The target is a TIGR02436 family protein from an unclassified Prevotella. The site is a largely helical surface where aromatic and aliphatic side chains lie among lysines and arginines, with a short loop at one end.

Target sequence: MLFGDKDIYKRCYAFALRIVNAYKFLNSEKNERVMSRQLLRCSTSVGALLCEAKFAQSRADFVNKVSVALKEANESLYWINLLHDSGYIATAAYDSVCREANEITSILASIVKNTKENTLKYDLQ

The starting binder is a helical miniprotein of 85 residues: MTGEDREFLRRIRELIAELDANPPTAETAAARGALVREFREILDTHEDEELVILAAELLLEAFKKQMIHFAQHPEEGADARYGNN

The two are predicted to dock like this:
Amino acid sequence: MLFGDKDIYKRCYAFALRIVNAYKFLNSEKNERVMSRQLLRCSTSVGALLCEAKFAQSRADFVNKVSVALKEANESLYWINLLHDSGYIATAAYDSVCREANEITSILASIVKNTKENTLKYDLQ
Amino acid sequence: MTGEDREFLRRIRELIAELDANPPTAETAAARGALVREFREILDTHEDEELVILAAELLLEAFKKQMIHFAQHPEEGADARYGNN
Repeated sequence: MLFGDKDIYKRCYAFALRIVNAYKFLNSEKNERVMSRQLLRCSTSVGALLCEAKFAQSRADFVNKVSVALKEANESLYWINLLHDSGYIATAAYDSVCREANEITSILASIVKNTKENTLKYDLQ
Repeated sequence: MTGEDREFLRRIRELIAELDANPPTAETAAARGALVREFREILDTHEDEELVILAAELLLEAFKKQMIHFAQHPEEGADARYGNN
């Protein structure tokens, strides 16, 4: 794996799979499709966008592509919080899925920050 | 199954086949990005929930295949060059 125990691709895949299963539950057991469809879109987009970033043509292009993935990860947190606060997901499931989404968000934010700092350093040479 | 459902399934199969036929490289990256964008748009708009679930699972399988490809080529790509992990 490219990133060892913090393999962002593996984390994004596992997260998206959890959300697909959450979507199935919300759709069938709670008859909730509006918020959960947005969550499904956001969560499956993160990994797909990171695969696009793999072949960015410059450091700036890489930052842009990872930033879009970060935006999708942040939006997924919004929908997870809303689903929990509106009573659709139990606190135990919420805590678990939020933890994973927060870890993904933190990793992506670190990549963006570090790559931007290197870009500024490189450009100022 | 409606005509819209049949067209949805046909297009999803085509998108998956195209992704499988064109491994992720610098040369294919833009075309693959467009295919993934179309996939997401179709997912976002189709009304049959069971077909939406199926399409999401197929997208994840395509992502998993890409992860395997990346693991086989660990020295390639911008994340190896620019990533902080």

All structures and effects on binding here are estimates from structure prediction, and none has been measured.

## Variant 1: helices 2 and 3

Does a binder carrying D44L, E49R, A56V and E57Q retain less affinity than the starting design? Yes, it is predicted to retain far less.

The variant has no reliable docked position, so only the old contacts can guide us. Binder D44, E49 and E57 form salt bridges with target R41, R37 and K24, respectively, and A56 rests against target L40. Removing those acids and bringing an arginine toward target R37 plausibly spoils the charge match.

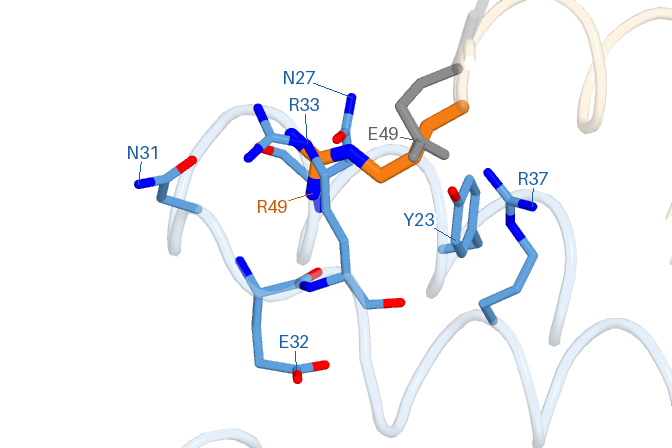
E49R, laid onto the earlier design's pose, is shown near target Y23, N27, R33 and R37, with the old side chain gray, the new one orange and target residues blue. Each close-up shows one of several predicted models, with close polar atoms joined by dashes; the text follows the consensus of the predictions, so the two can differ.

## Variant 2: helix 3 to the tail

Consider V52D, A56W, A78L and N85I. Do they raise, lower or preserve binding? They lower predicted binding sharply.

Several changes look attractive: binder D52 pairs with target R37, W56 reaches beyond target L40 to R41 and T44, and I85 meets target R59. But binder L78, while keeping its backbone hydrogen bond to target K54, loses the alanine's fit against target A56 and F62. Added contacts evidently need not mean a better fit.

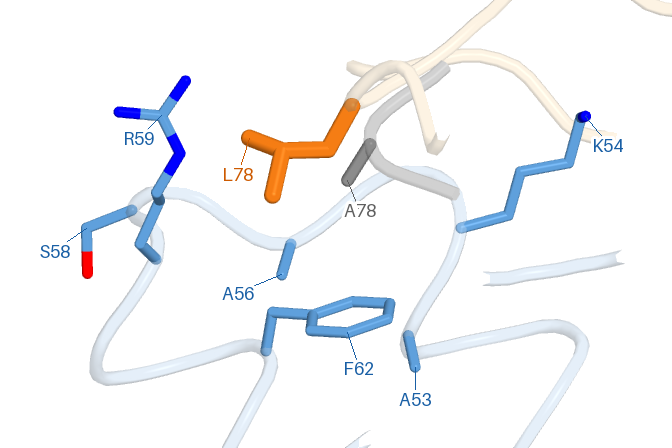
A78L is shown beside target K54, A56 and F62.

## Variant 3: helices 2 and 4

Does binding survive A29V, G33H, A78W and Y82F intact? No, it is expected to weaken.

Binder V29 and H33 draw closer to target F55 and E52, respectively, and W78 trades target A56 for R59. Binder F82 gives up the tyrosine's seat on target S58, R59 and F62, only grazing R59. A disturbed helix 4 may outweigh the gains on helix 2.

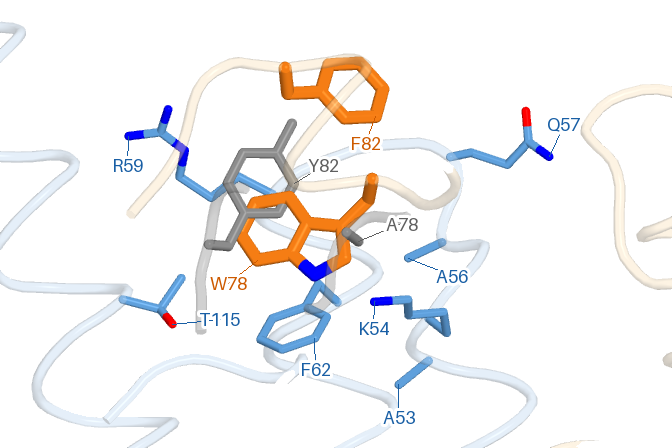
A78W and Y82F are shown with target K54, A56, R59 and F62.

## Variant 4: positions 25 and 49

Is a variant with T25S and E49V likely to gain or lose affinity? It is predicted to gain, and becomes the best design so far, with both mutations carried forward.

Binder position 25 only brushes target F55 either way. Binder V49 lies against target Y23 and N27, giving up the glutamate's hydrogen bond to Y23 and salt bridge to R37. Meanwhile binder F39 meets target T44, and binder R40 and L43 meet target R41. That resettling may help, but neither mutation can claim the credit alone.

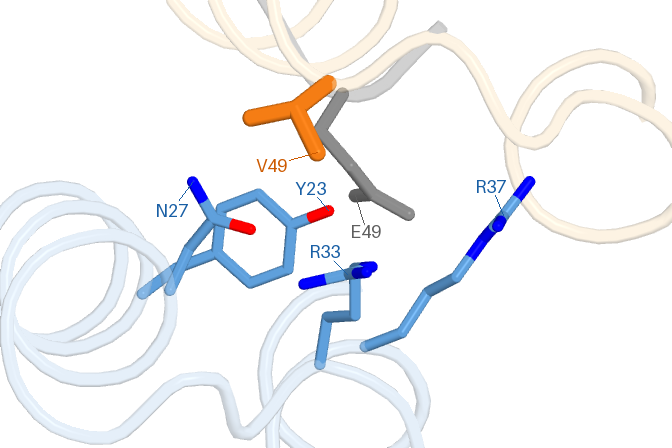
E49V is shown among target Y23, N27, R33 and R37.

## Variant 5: four polar replacements

In deciding what to keep, should we expect P24E, R40N, V49T and N84Q to bind worse than the best design so far? No, predicted binding is about the same, and they are not adopted.

Binder N40 keeps the hydrogen bond to target S45, shedding both an unfavorable charge near target R41 and a salt bridge to target E72. Those effects may cancel. The other mutated positions keep their partners.

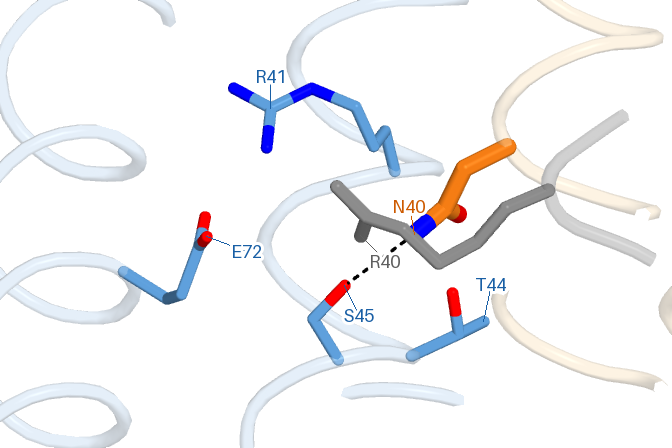
R40N is shown near target R41, S45 and E72.

## Variant 6: the loop before helix 4

If we introduce G77Y, does binding go down? Yes, in the prediction it drops.

Where the glycine hardly reaches the target, the tyrosine lies against target K54 and F55. However, binder E76 loses its backbone hydrogen bond to target K54, and binder F70 leaves target Y9. Glycine may permit a loop shape that serves its neighbors.

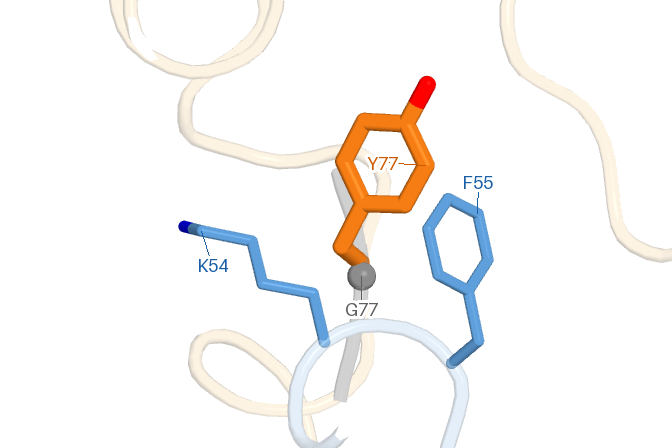
G77Y is shown beside target K54 and F55.

## Variant 7: neighbors on helix 3

Does the variant with V52W and I53D retain less affinity than the best design so far? Yes, far less is predicted.

No dependable complex emerges. Binder V52 and I53 normally nestle against target Y23, with I53 also touching target K24. Extra bulk or a charge could each disrupt this nonpolar fit.

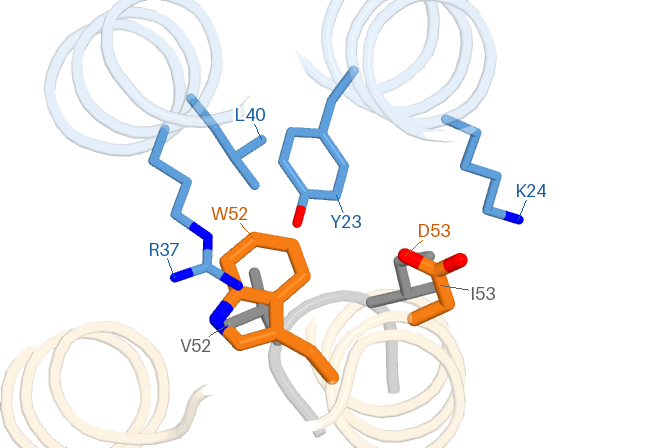
V52W and I53D are shown with target Y23, K24, R37 and L40.

## Variant 8: position 44

Consider D44L alone. Does it raise, lower or preserve binding? It lowers computed binding.

In the best design so far, binder D44 only skims target R41. Leucine contacts both target R37 and R41, but binder L43 loses R41 and binder F39 loses target T44. An acid may suit these arginines even without a steady salt bridge.

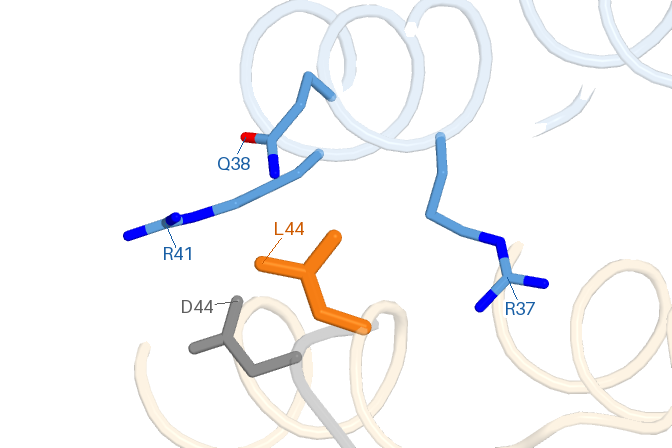
D44L is shown near target R37, Q38 and R41.

## Variant 9: position 26

Does binding survive A26F intact? Yes, it is modelled as essentially unchanged, and the mutation is left behind.

Unlike the alanine, binder F26 leans firmly on target F55, and it adds a backbone hydrogen bond to target Q57. Further along helix 2, contacts with target R41 and T44 slip away, perhaps offsetting the gain.

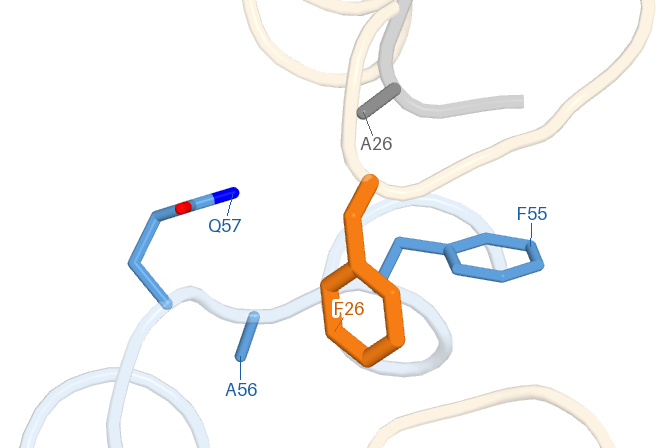
A26F is shown beside target F55, A56 and Q57.

## Variant 10: across the interface

Are L43W, M67L, P74Y and A78I likely to gain or lose affinity together? A large loss is predicted.

Binder W43 shifts from target L40 toward T44, L67 exchanges target K10 for C51, and Y74 finds target K6. Binder I78 loses all steady contact, including its backbone bond to target K54, and binder E76 and D79 also let go of that lysine. This released grip is a plausible cause, though not an isolated one.

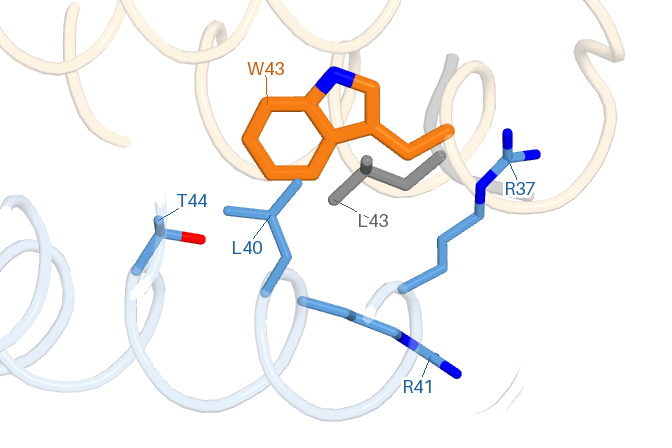
L43W is shown among target R37, L40, R41 and T44.

## Variant 11: positions 25 and 82

Should we expect S25R with Y82F to bind worse than the best design so far? Yes, far worse by prediction.

Binder R25 remains at the fringe of target F55. Binder F82 still covers target S58, R59 and F62, and adds a backbone hydrogen bond to R59. The contacts do not explain so large a loss. Y82F also appears in the weakened variant 3, but is never tested alone.

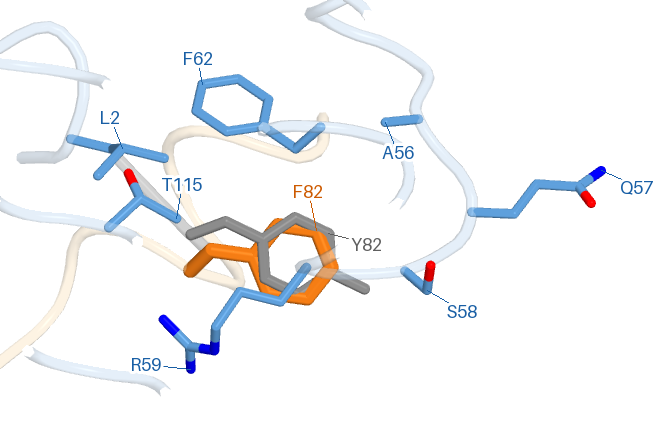
Y82F is shown with target S58, R59 and F62.

## Variant 12: position 66

If we introduce Q66M, does binding go down? No, predicted binding goes up, and this becomes the best design so far.

Both binder side chains touch target C51. Methionine offers similar reach without a polar amide, which probably suits the cysteine's nonpolar surroundings. Binder R32 also gains a salt bridge to target E52. As the only mutation, Q66M earns the credit.

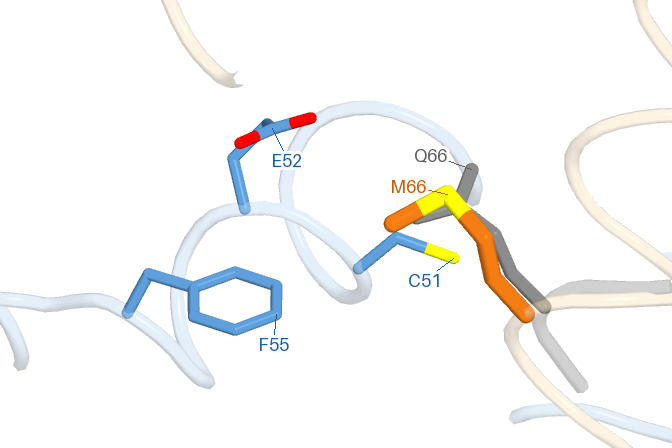
Q66M is shown beside target C51, E52 and F55.

## Variant 13: two glycines

Does the variant with A26G and F70G retain less affinity than the best design so far? Yes, it is expected to retain less.

Binder F70 spans target Y9, C51, K54 and F55, whereas glycine scarcely reaches K54. Binder position 26 also loosens from target F55. Lost nonpolar coverage is the likely cost, and glycines may destabilize both helices.

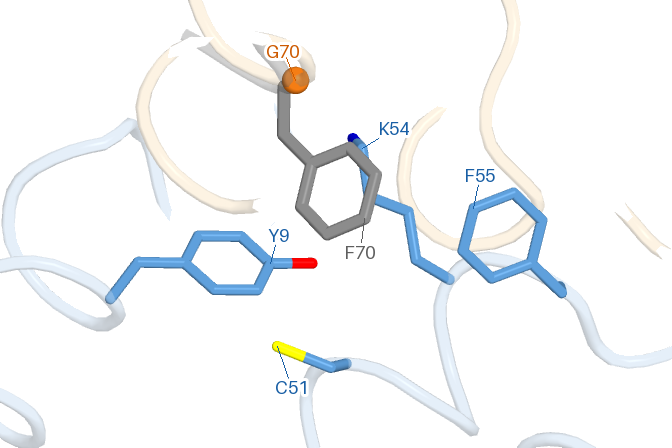
F70G is shown with target Y9, C51, K54 and F55.

## Variant 14: the middle of helix 3 and the tail

Consider E57H, L60I, F63Y and N84H. Do they raise, lower or preserve binding? The prediction is that they lower it.

Binder H57 exchanges a salt bridge with target K24 for contact with target V20. Binder I60 keeps target Y13, A16 and L17 and adds T44, Y63 stays against target A48 and C51, and H84 gains a backbone hydrogen bond to target N118. The lost charge pair is one suspect, and a hydroxyl in a nonpolar patch is another.

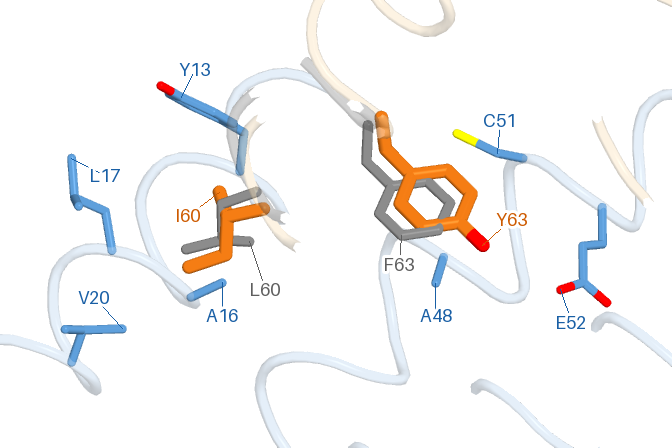
L60I and F63Y are shown among target Y13, A16, L17, A48 and C51.

## Variant 15: position 52

Does binding survive V52W by itself? No, it is predicted to weaken greatly.

The binder's valine touches target Y23, but tryptophan finds no stable partner, and binder H46 loses its backbone hydrogen bond to target R37. The ring probably cannot fit here, which could be enough to explain variant 7.

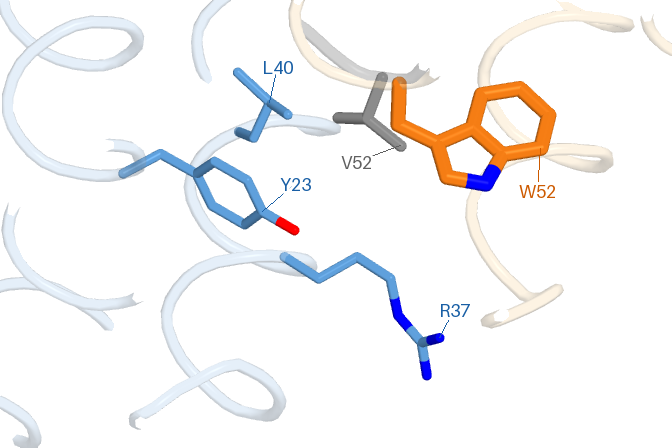
V52W is shown near target Y23, R37 and L40.

## Variant 16: smaller side chains

Is a variant with F39L, E57G, E76D and A78G likely to gain or lose affinity? The computed answer is a loss.

Binder L39 leaves target L40, G57 loses the salt bridge to target K24, and D76 drops the backbone bond to target K54. Binder G78 keeps its own backbone bond to K54 but loses the snug fit against target K54 and A56. The cost may be spread among them.

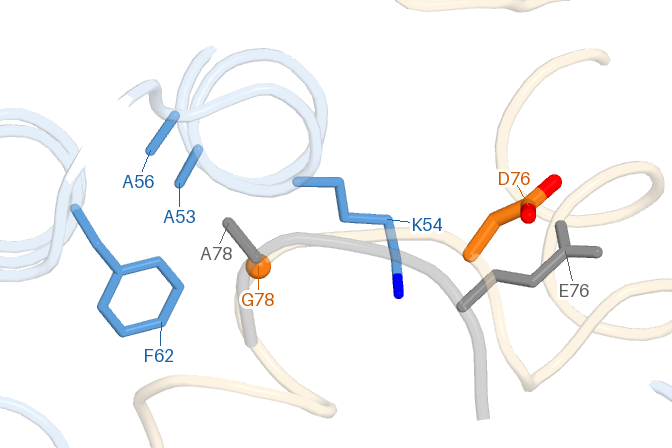
A78G and E76D are shown with target K54, A56 and F62.

## Variant 17: around the turn into helix 3

Should we expect R32H, H46N, E47D and V49E to bind worse than the best design so far? No, they are predicted to bind better, and all four are carried forward.

Binder E49 returns, hydrogen bonding to target Y23 and now pairing with both target R33 and R37. Binder D47 largely relinquishes R37, while N46 preserves the backbone bond to it. Binder H32 trades a salt bridge with target E52 for contact with target A48. Since variant 4 improved while removing E49, the glutamate's value may depend on its neighbors.

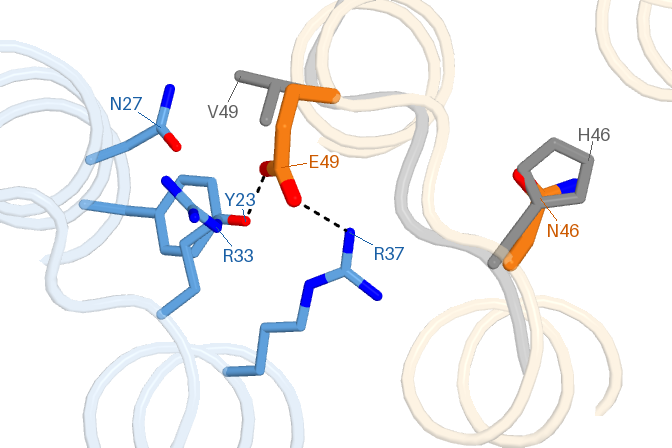
V49E and H46N are shown with target Y23, N27, R33 and R37.

## Variant 18: two aspartates and their companions

If we introduce A26I, M67D, G77D and G83S, does binding go down? Yes, modelled binding drops.

Binder I26 adds target Q57, S83 reaches target F62 and N118, and D77 forms a salt bridge with target K54 as binder D79 loses some contact there. Binder D67 keeps only target Y9 from the methionine's patch of Y9, K10 and Y13. A short, charged side chain probably serves that aromatic surface poorly.

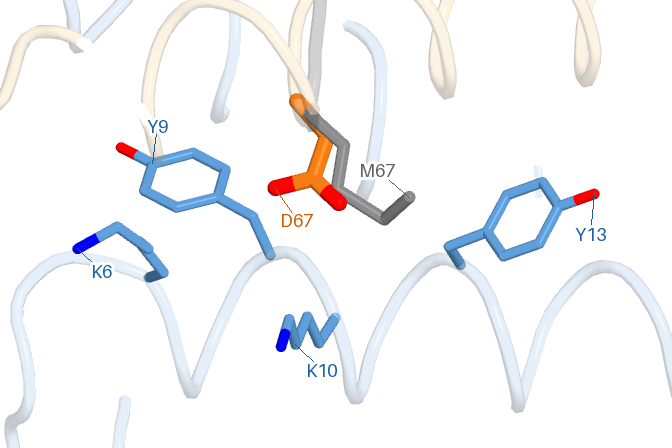
M67D is shown near target Y9, K10 and Y13.

## What this target wants

The overall best is variant 17, predicted to bind far better than the start, with a confidently modelled interface. It carries T25S, R32H, H46N, E47D and Q66M.

Final sequence: MTGEDREFLRRIRELIAELDANPPSAETAAAHGALVREFREILDTNDDEELVILAAELLLEAFKKMMIHFAQHPEEGADARYGNN

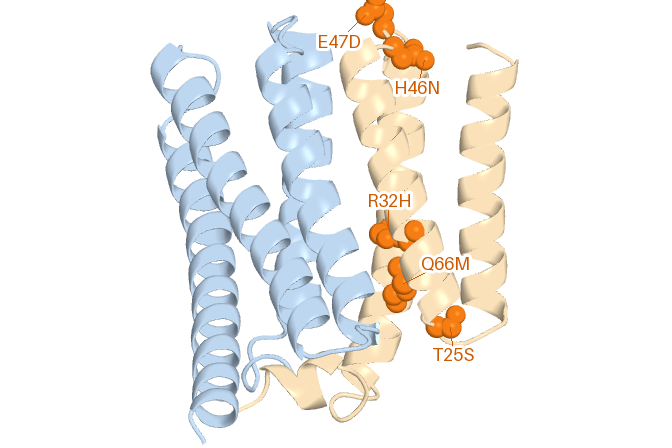
The final complex shows the target in pale blue, the binder in pale orange and side chains that differ from the start as orange spheres.

The predictions favor a nonpolar face on binder helix 3. Compact V52 and I53 meet target Y23, A56 meets target L40, and L60, F63, M67 and F70 cover the stretch around target Y9, Y13 and C51. Methionine at binder position 66 is the one improvement traced to a single mutation.

Around that face, they favor acids opposite the target's basic residues: binder E57 at target K24, D79 at target K54 and, with suitable neighbors, E49 at target R33 and R37. Binder D44 also fares better than leucine. At the other end, the favored arrangement keeps binder G77 and A78 small, preserves the backbone bonds to target K54, and sets binder Y82 against target S58, R59 and F62.

The clearest things to avoid are tryptophan at binder position 52, tyrosine at 77 and leucine at 44, each predicted to weaken binding alone. Combined mutations also caution against replacing binder A78, E57 or Y82, or shortening M67 or F70. Throughout, the predictions favor new contacts only when the existing fit can accommodate them.